Biochemist: The target is 2-amino-4-hydroxy-6-hydroxymethyldihydropteridine pyrophosphokinase from Flavobacteriales.

Target sequence: MSQIYLSIGSNKGNRYSYIKESLDMIRKDVGDIELISKIYETKAWGFESDDFLNLCILVRSKLSPDELLINLKYIENKIGRKFYSHKIKAREIDIDILFYSTKIINKKGLIIPHPRLEIRNFVLVPLNDIASSFNHPILNKSIKQLLEVSTDNDLPKKTLLNLS

Starting minibinder: MISRLKEKFEFAYWLLVAKGEKPSKKTISLAKKFEKSLKNEKELKKAFKEFLKYMSKKGFLKSQ

Backbone model:
Amino acid sequence: MSQIYLSIGSNKGNRYSYIKESLDMIRKDVGDIELISKIYETKAWGFESDDFLNLCILVRSKLSPDELLINLKYIENKIGRKFYSHKIKAREIDIDILFYSTKIINKKGLIIPHPRLEIRNFVLVPLNDIASSFNHPILNKSIKQLLEVSTDNDLPKKTLLNLS
Amino acid sequence: MISRLKEKFEFAYWLLVAKGEKPSKKTISLAKKFEKSLKNEKELKKAFKEFLKYMSKKGFLKSQ
């Protein structure tokens, strides 16, 4: 069983409903969800229509990294659009792999740990809820330390939304 | 489970074909192996893993 941290975001449509549906599909197709962060809201940059809702989760899974990736892309496609839909301008749900245990993977199409998580408060803030003391295997800093030194201007606001 | 795994395979195959490339003999062979395994969930999972390894090797499986 591998310990997998995921970032989940939505900025279009019924954002809360899409997030809930994604968690249901993750439980069916990926593995057991051990921890769920609070949900945060971040202002849309450049006057996009909707603000982002973001959270992080910890999942235990038997999937290999390749299996994980295809299942997450399948979930994104299933929630947002029909299987063969074209001309998707924006996505209803985004699911990113942050960590796959302590592995470092750098191959075509798959980079783990996520290459920009340490400069993104919309990732670090919810991730700190569930993984404050987890050490980044490349940067050798905890998530708490990465958040403390972050220069990102985004200030995610905790929402009252609950996932139970 | 077999139905949902079949959907995931069809999605993965679509990702490969949607790039406009003619399917290789290896791609067709792996698809036939998957179809022959539809009655056995363990064999079906194995065939799907083999197909995903091929996609990864060819760079068709991307996180972006």

All structures and binding effects here are predictions from computer models, not measurements.

What happens with the binder substitutions R4E, F11N, K62M and Q64Y?

Structural biologist: The starting design has no reliable placement on the target, so the old residues have no assignable partners. Predicted affinity decreases. The variant's placement is also uncertain, leaving no contacts to explain why. The start remains the current lead.

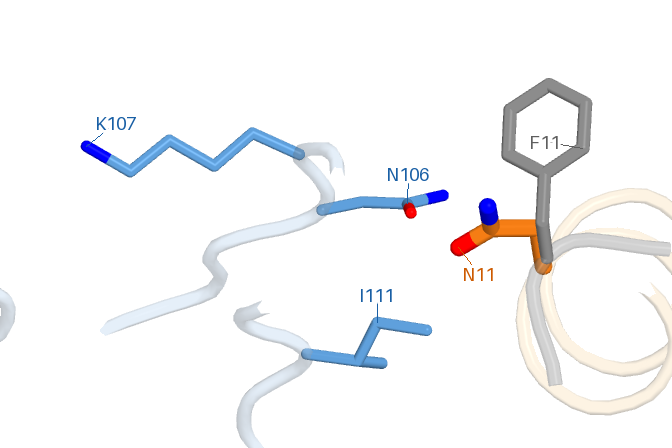
F11N near target Asn106, Lys107 and Ile111, with the old binder overlaid on the new pose; old side chains are gray, new ones orange and target residues blue. Each close-up shows one of several predicted models, with close polar atoms joined by dashes; the discussion ignores those that don't recur across predictions.

Biochemist: What about A18E, K49R, K57D and Q64N?

Structural biologist: Again, the old residues have no defined partners. Predicted affinity increases, and this becomes the current lead. Binder Arg49 forms a salt bridge with target Glu67, Asn64 hydrogen-bonds to target Glu76 and Asp96, and Glu18 rests against target His86. Asp57 has no lasting contact. The new polar pairings may help settle the binder, but no substitution can be credited alone.

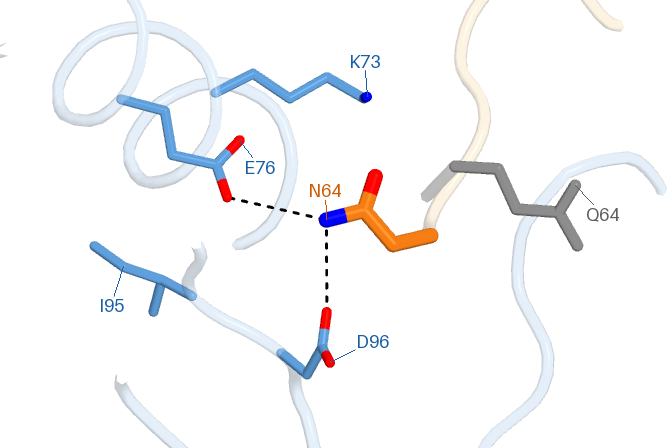
Q64N with target Lys73, Glu76, Ile95 and Asp96.

Biochemist: And K53E, in the binder's third helix?

Structural biologist: Lys53 makes no consistent contact. Predicted affinity is essentially unchanged. Glu53 only grazes target Asp66, probably too lightly for its charge to matter, while binder Leu52 comes to lie against that aspartate. The current lead stays.

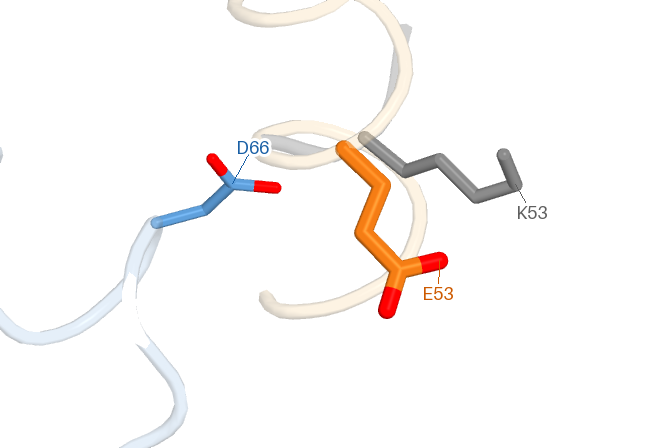
K53E with target Asp66.

Biochemist: What does S56I do, further along that helix?

Structural biologist: Ser56 hydrogen-bonds to target Asp66 and Lys107. Predicted affinity increases sharply, making this the current lead. Ile56 nestles against target Asp66, Leu69, Lys107 and Gly109, with a backbone-to-backbone hydrogen bond to Gly109. Binder Asp57 gains a salt bridge to target Lys107, though some contacts from the first helix and tail are lost. Filling this partly nonpolar site seems worth more than serine's hydrogen bonds.

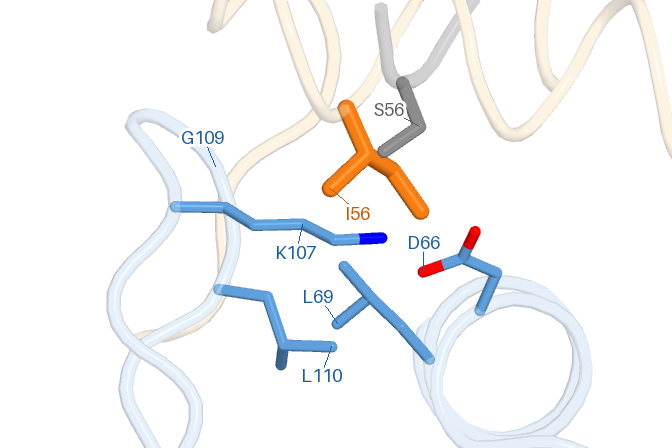
S56I with target Asp66, Leu69, Lys107, Gly109 and Leu110.

Biochemist: How does K8Y fare, in the first helix?

Structural biologist: Lys8 pairs with target Asp29, hydrogen-bonds to Asn71 and lies against Asn71 and Tyr74. There is a large decrease in predicted affinity, and the binder loses its defined placement. A rigid ring may not fit where a flexible chain does. Lys8 stays.

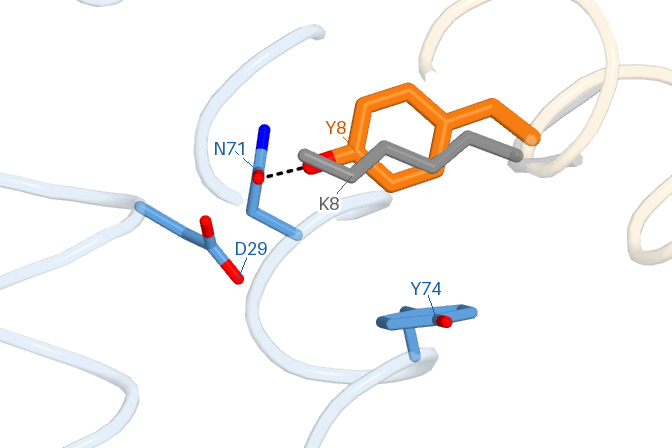
K8Y with target Asp29, Asn71 and Tyr74.

Biochemist: What about I56Y?

Structural biologist: Ile56 sits among target Asp66, Leu69, Lys107 and Gly109. Predicted affinity decreases steeply, and no dependable pose remains. Tyrosine is plausibly too bulky for a site where the two backbones meet, so Ile56 is kept.

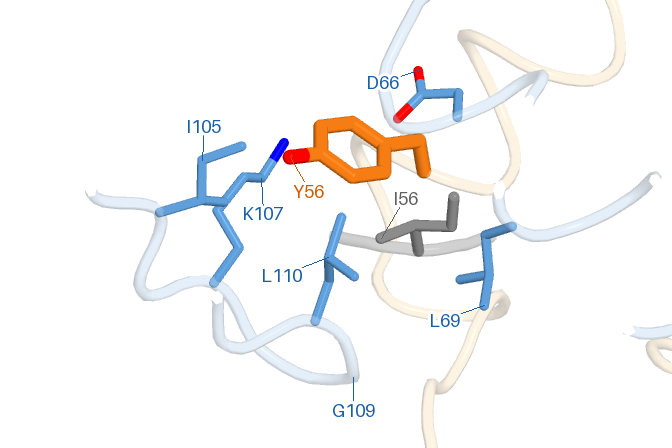
I56Y with target Asp66, Leu69, Ile105, Lys107, Gly109 and Leu110.

Biochemist: And R4F, in the first helix?

Structural biologist: Arg4 forms a salt bridge with target Asp29, though it is also near the positive Lys28. Predicted affinity decreases. Phe4 touches Asp29 but cannot pair with its charge, and binder Lys8 stops packing against target Asn71. The salt bridge apparently outweighs the nearby repulsion, and Arg4 stays.

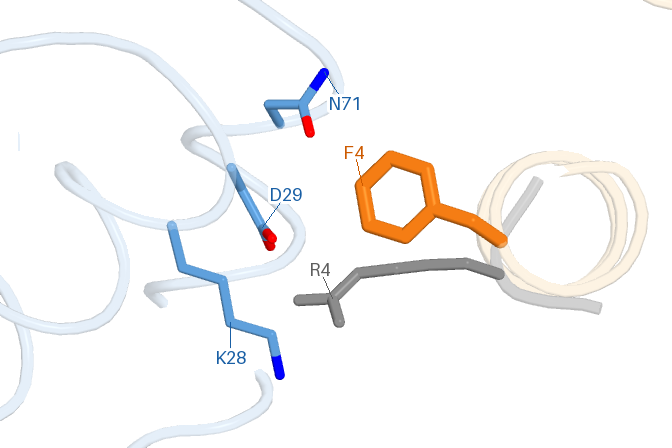
R4F with target Lys28, Asp29 and Asn71.

Biochemist: What comes of K8L with M55L?

Structural biologist: Lys8 contacts target Asp29, Asn71 and Tyr74, while Met55, in the third helix, has no regular partner. A large increase in predicted affinity makes this the current lead. Leu8 lies against Asn71 and Tyr74, and Leu55 stays off the target. Binder Arg4 now packs against Asp29 and Tyr74 and hydrogen-bonds to Asn71, while the tail loses a backbone hydrogen bond to target His114. Leucine may supply the packing while arginine takes over the polar work, though M55L could contribute through the binder's fold.

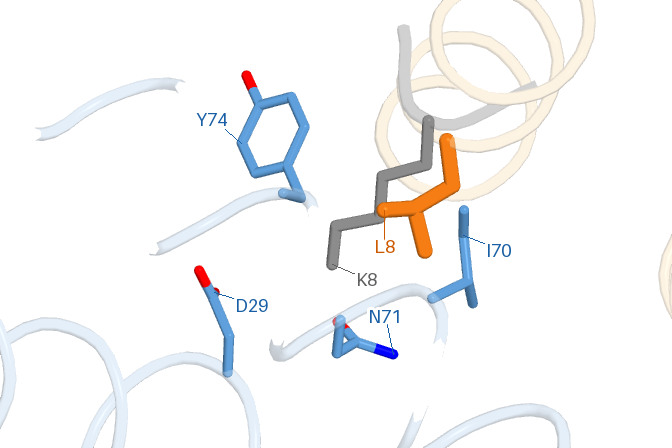
K8L with target Asp29, Ile70, Asn71 and Tyr74.

Biochemist: What does K53E do in this background?

Structural biologist: Lys53 now brushes target Asp66. Predicted affinity holds about level. Glu53 puts a negative charge near that aspartate, but this peripheral position seems to tolerate it. The substitution is not carried forward.

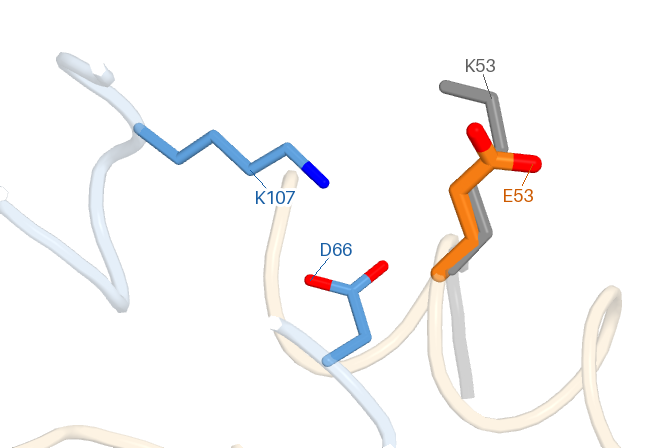
K53E with target Asp66 and Lys107.

Biochemist: How about L8V with L61I?

Structural biologist: Leu8 touches target Asn71 and Tyr74, and Leu61, in the binder's tail, touches target Ile70 and Lys73. Predicted affinity decreases markedly. Val8 shifts to Ile70 and Tyr74, and Ile61 to Leu69 and Ile70. Binder Ile56 loses target Lys107, and Asn64 loses target Glu76. Branching next to the backbone may alter the fit, but either substitution could be responsible. Both leucines stay.

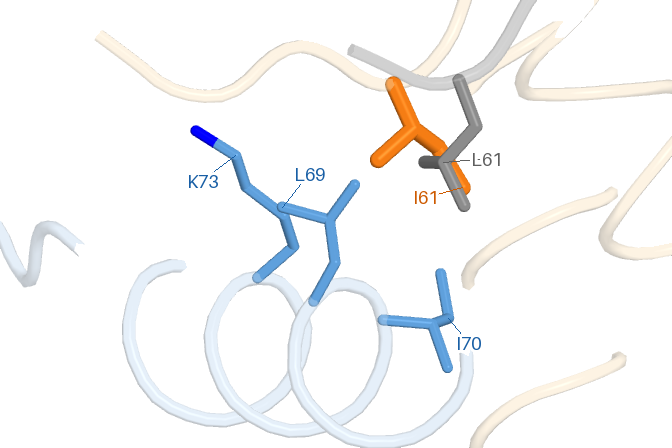
L61I with target Leu69, Ile70 and Lys73.

Biochemist: And W14L, in the first helix?

Structural biologist: Trp14 only skims target Asn77. Predicted affinity hardly moves. Leu14 has no persistent contact, suggesting that the large ring adds little to the interface. The current lead stands.

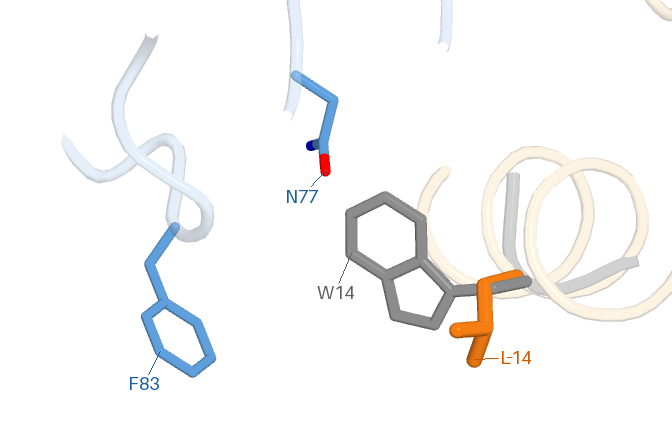
W14L with target Asn77 and Phe83.

Biochemist: What happens with A12F, E18L, I56L and K58E?

Structural biologist: Ala12 grazes target Ile70, Lys58 grazes target Lys108, Glu18 is now out of steady contact, and Ile56 fills its site by target Leu69. Predicted affinity decreases greatly. Phe12 lies on target Ile70, Lys73 and Tyr74, while binder Phe11 loses Ile70 and Lys73. Leu56 keeps only Asp66 and Gly109, Leu18 and Glu58 have no steady partners, and binder Arg49 loses its salt bridge. The added ring may displace Phe11, and leucine may fit less well at 56, but these effects cannot be separated. None is kept.

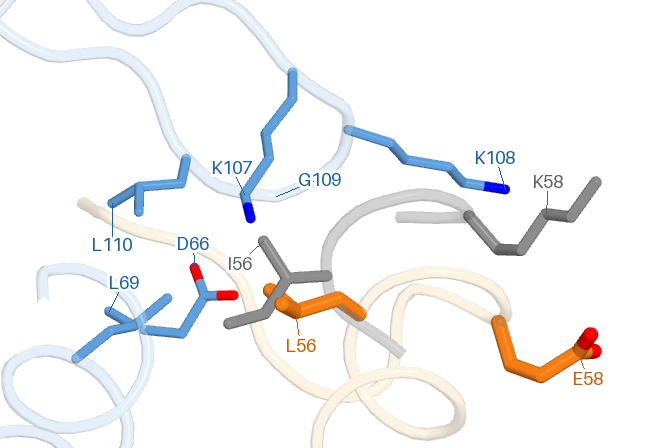
I56L and K58E with target Asp66, Leu69, Lys107, Lys108, Gly109 and Leu110.

Biochemist: And F11G with R49A?

Structural biologist: Phe11 spans target Ile70, Lys73, Tyr74 and Asn77, and Arg49 pairs with target Glu67. The decrease in predicted affinity is large, and the pose becomes uncertain. Broad packing and a salt bridge disappear together, and glycine may also loosen the helix, so the cost of each is unknown. The current lead is retained.

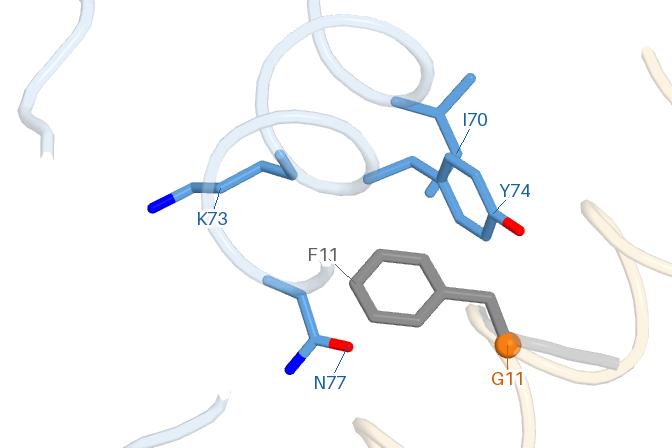
F11G overlaid on the earlier design's pose, with target Ile70, Lys73, Tyr74 and Asn77.

Biochemist: What about E18N, I56K, K58E and N64Q?

Structural biologist: Glu18 and Lys58 make little or no contact, Ile56 occupies its usual site, and Asn64 hydrogen-bonds to target Glu76 and Asp96. Predicted affinity decreases substantially. Lys56 pairs with target Asp66 but comes near the positive Lys107. Gln64 moves to target Ile111 and Pro115, while Asn18 and Glu58 lack steady partners. The salt bridges from binder Arg49 and Asp57 vanish. Lost packing at 56 is a plausible contributor, though not isolated. The design is set aside.

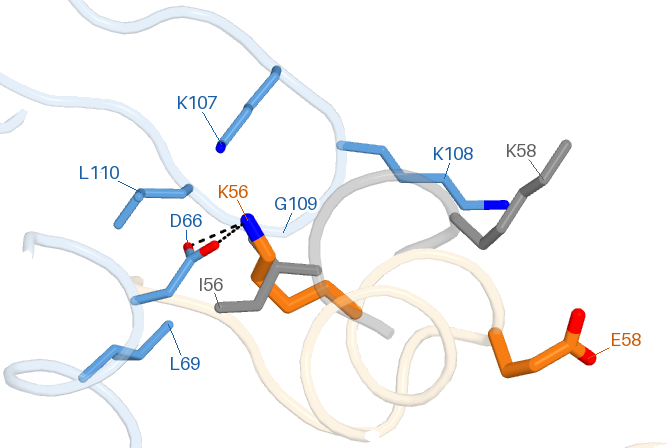
I56K and K58E with target Asp66, Leu69, Lys107, Lys108, Gly109 and Leu110.

Biochemist: How does R4V fare?

Structural biologist: Arg4 pairs with target Asp29, hydrogen-bonds to Asn71 and lies against Tyr74. Predicted affinity decreases sharply, leaving no trustworthy placement. Valine lacks both the reach and the charge these contacts probably need. Arg4 remains.

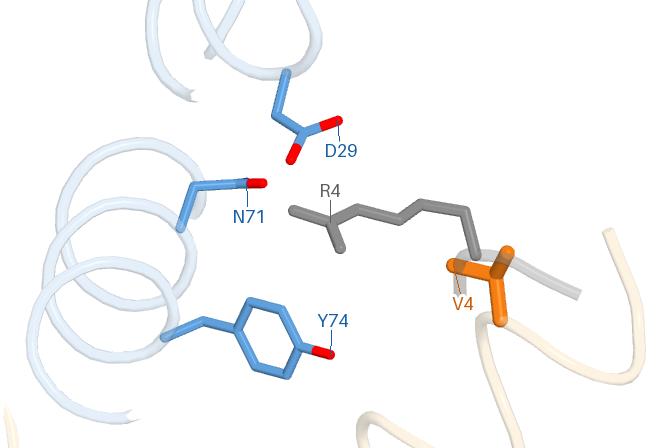
R4V overlaid on the earlier design's pose, with target Asp29, Asn71 and Tyr74.

Biochemist: And L8I, F11Y, E18V and K53S?

Structural biologist: Leu8 and Phe11 cover the target helix around Tyr74, while Glu18 and Lys53 make little or no contact. A steep decrease in predicted affinity follows, with no clear pose. The patch may be sensitive to branching or an added hydroxyl, but no single cause can be assigned. Nothing carries forward.

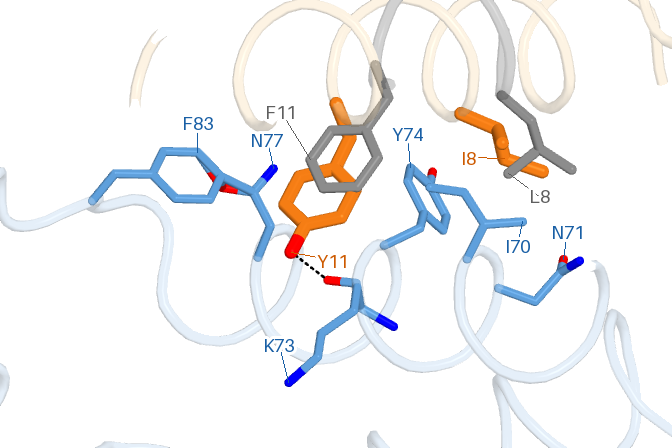
F11Y and L8I with target Ile70, Asn71, Lys73, Tyr74, Asn77 and Phe83.

Biochemist: What does N64R do at the binder's C-terminus?

Structural biologist: Asn64 hydrogen-bonds to target Glu76 and Asp96. Predicted affinity stays about the same. Arg64 forms salt bridges with target Asp94 and Asp96 but approaches Arg91. The gains may simply offset that repulsion and the lost Glu76 bond. Asn64 is kept.

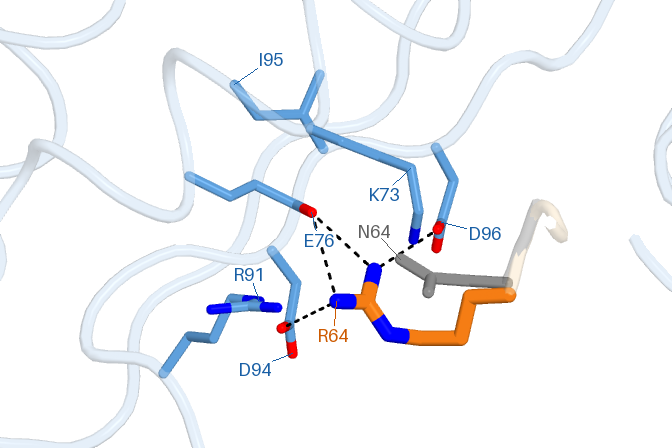
N64R with target Lys73, Glu76, Arg91, Asp94, Ile95 and Asp96.

Biochemist: What about E7Q, in the first helix?

Structural biologist: Glu7 lies against target Tyr74 and hydrogen-bonds to it. Predicted affinity decreases greatly, and the placement is no longer reliable. A carboxylate may accept that hydrogen bond better than an amide, though the contacts do not fully explain so large an effect. Glu7 stays.

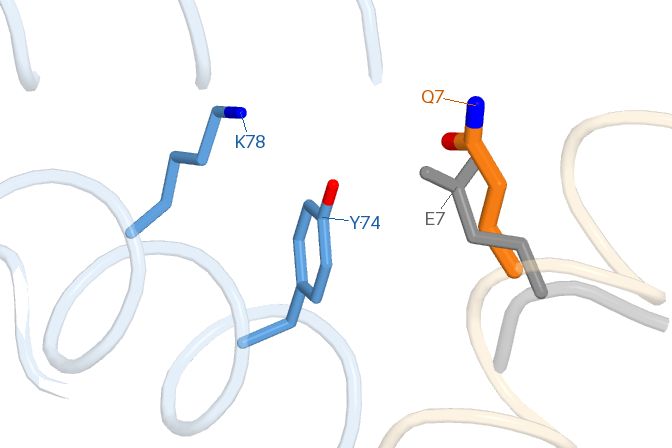
E7Q with target Tyr74 and Lys78.

Biochemist: And K53N?

Structural biologist: Lys53 lightly touches target Asp66. There is no real change in predicted affinity. Asn53 does likewise, and binder Ala12 settles against target Ile70. Position 53 again looks tolerant, and the current lead is unchanged.

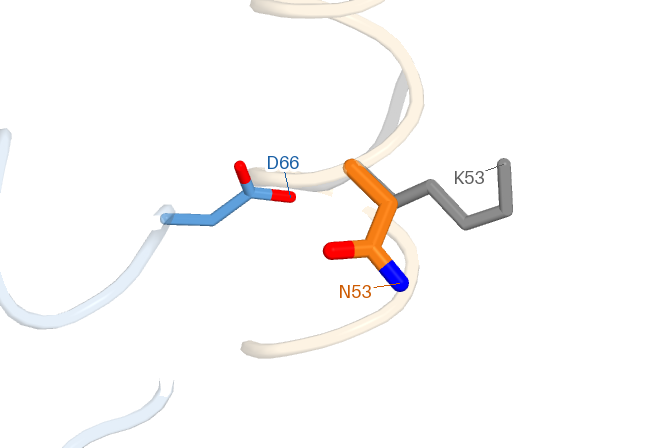
K53N with target Asp66.

Biochemist: Which design is best overall?

Structural biologist: The one carrying K8L, A18E, K49R, M55L, S56I, K57D and Q64N. Its predicted affinity is far above the start's, and its interface is confidently modelled.

Final sequence: MISRLKELFEFAYWLLVEKGEKPSKKTISLAKKFEKSLKNEKELKKAFREFLKYLIDKGFLKSN

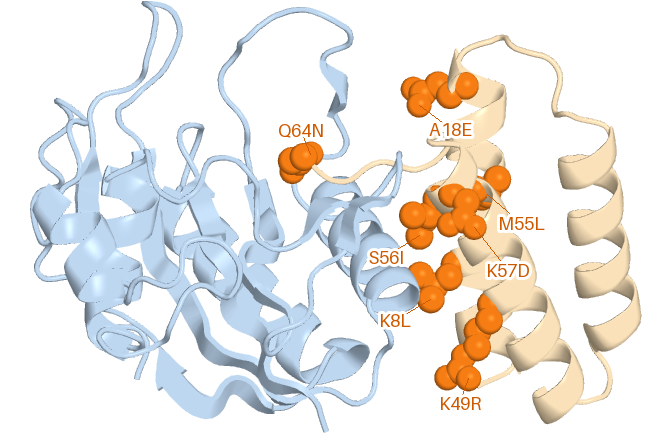
The final complex, with the target pale blue, the binder pale orange and side chains that differ from the start as orange spheres.

Biochemist: So what does this target want from a binder?

Structural biologist: The predictions favor nonpolar coverage of the target helix from Asp66 to Asn77, bordered by polar partners. On the binder's first helix, that means a long, positive Arg4 for target Asp29 and Asn71, an acidic Glu7 for Tyr74, and Leu8 and Phe11 for packing around Tyr74. Binder Phe48, Leu52 and Leu61 gather around target Ile70, while the compact, nonpolar Ile56 fits between target Leu69 and the Lys107–Gly109 segment.

Binder Arg49 and Asp57 supply charges opposite to target Glu67 and Lys107. In the tail, the backbones of Lys62 and Ser63 hydrogen-bond to target Lys73 and Gly109, and either asparagine or arginine at 64 reaches target Asp96. Binder positions 14 and 53 tolerate the replacements tried.

The predictions disfavor tyrosine at 8 or 56, serine at 56, nonpolar replacements for Arg4 and glutamine at 7. Valine or isoleucine at 8, changes to Phe11 or Leu61, and leucine or lysine at 56 also warrant caution, though they appear only alongside other substitutions.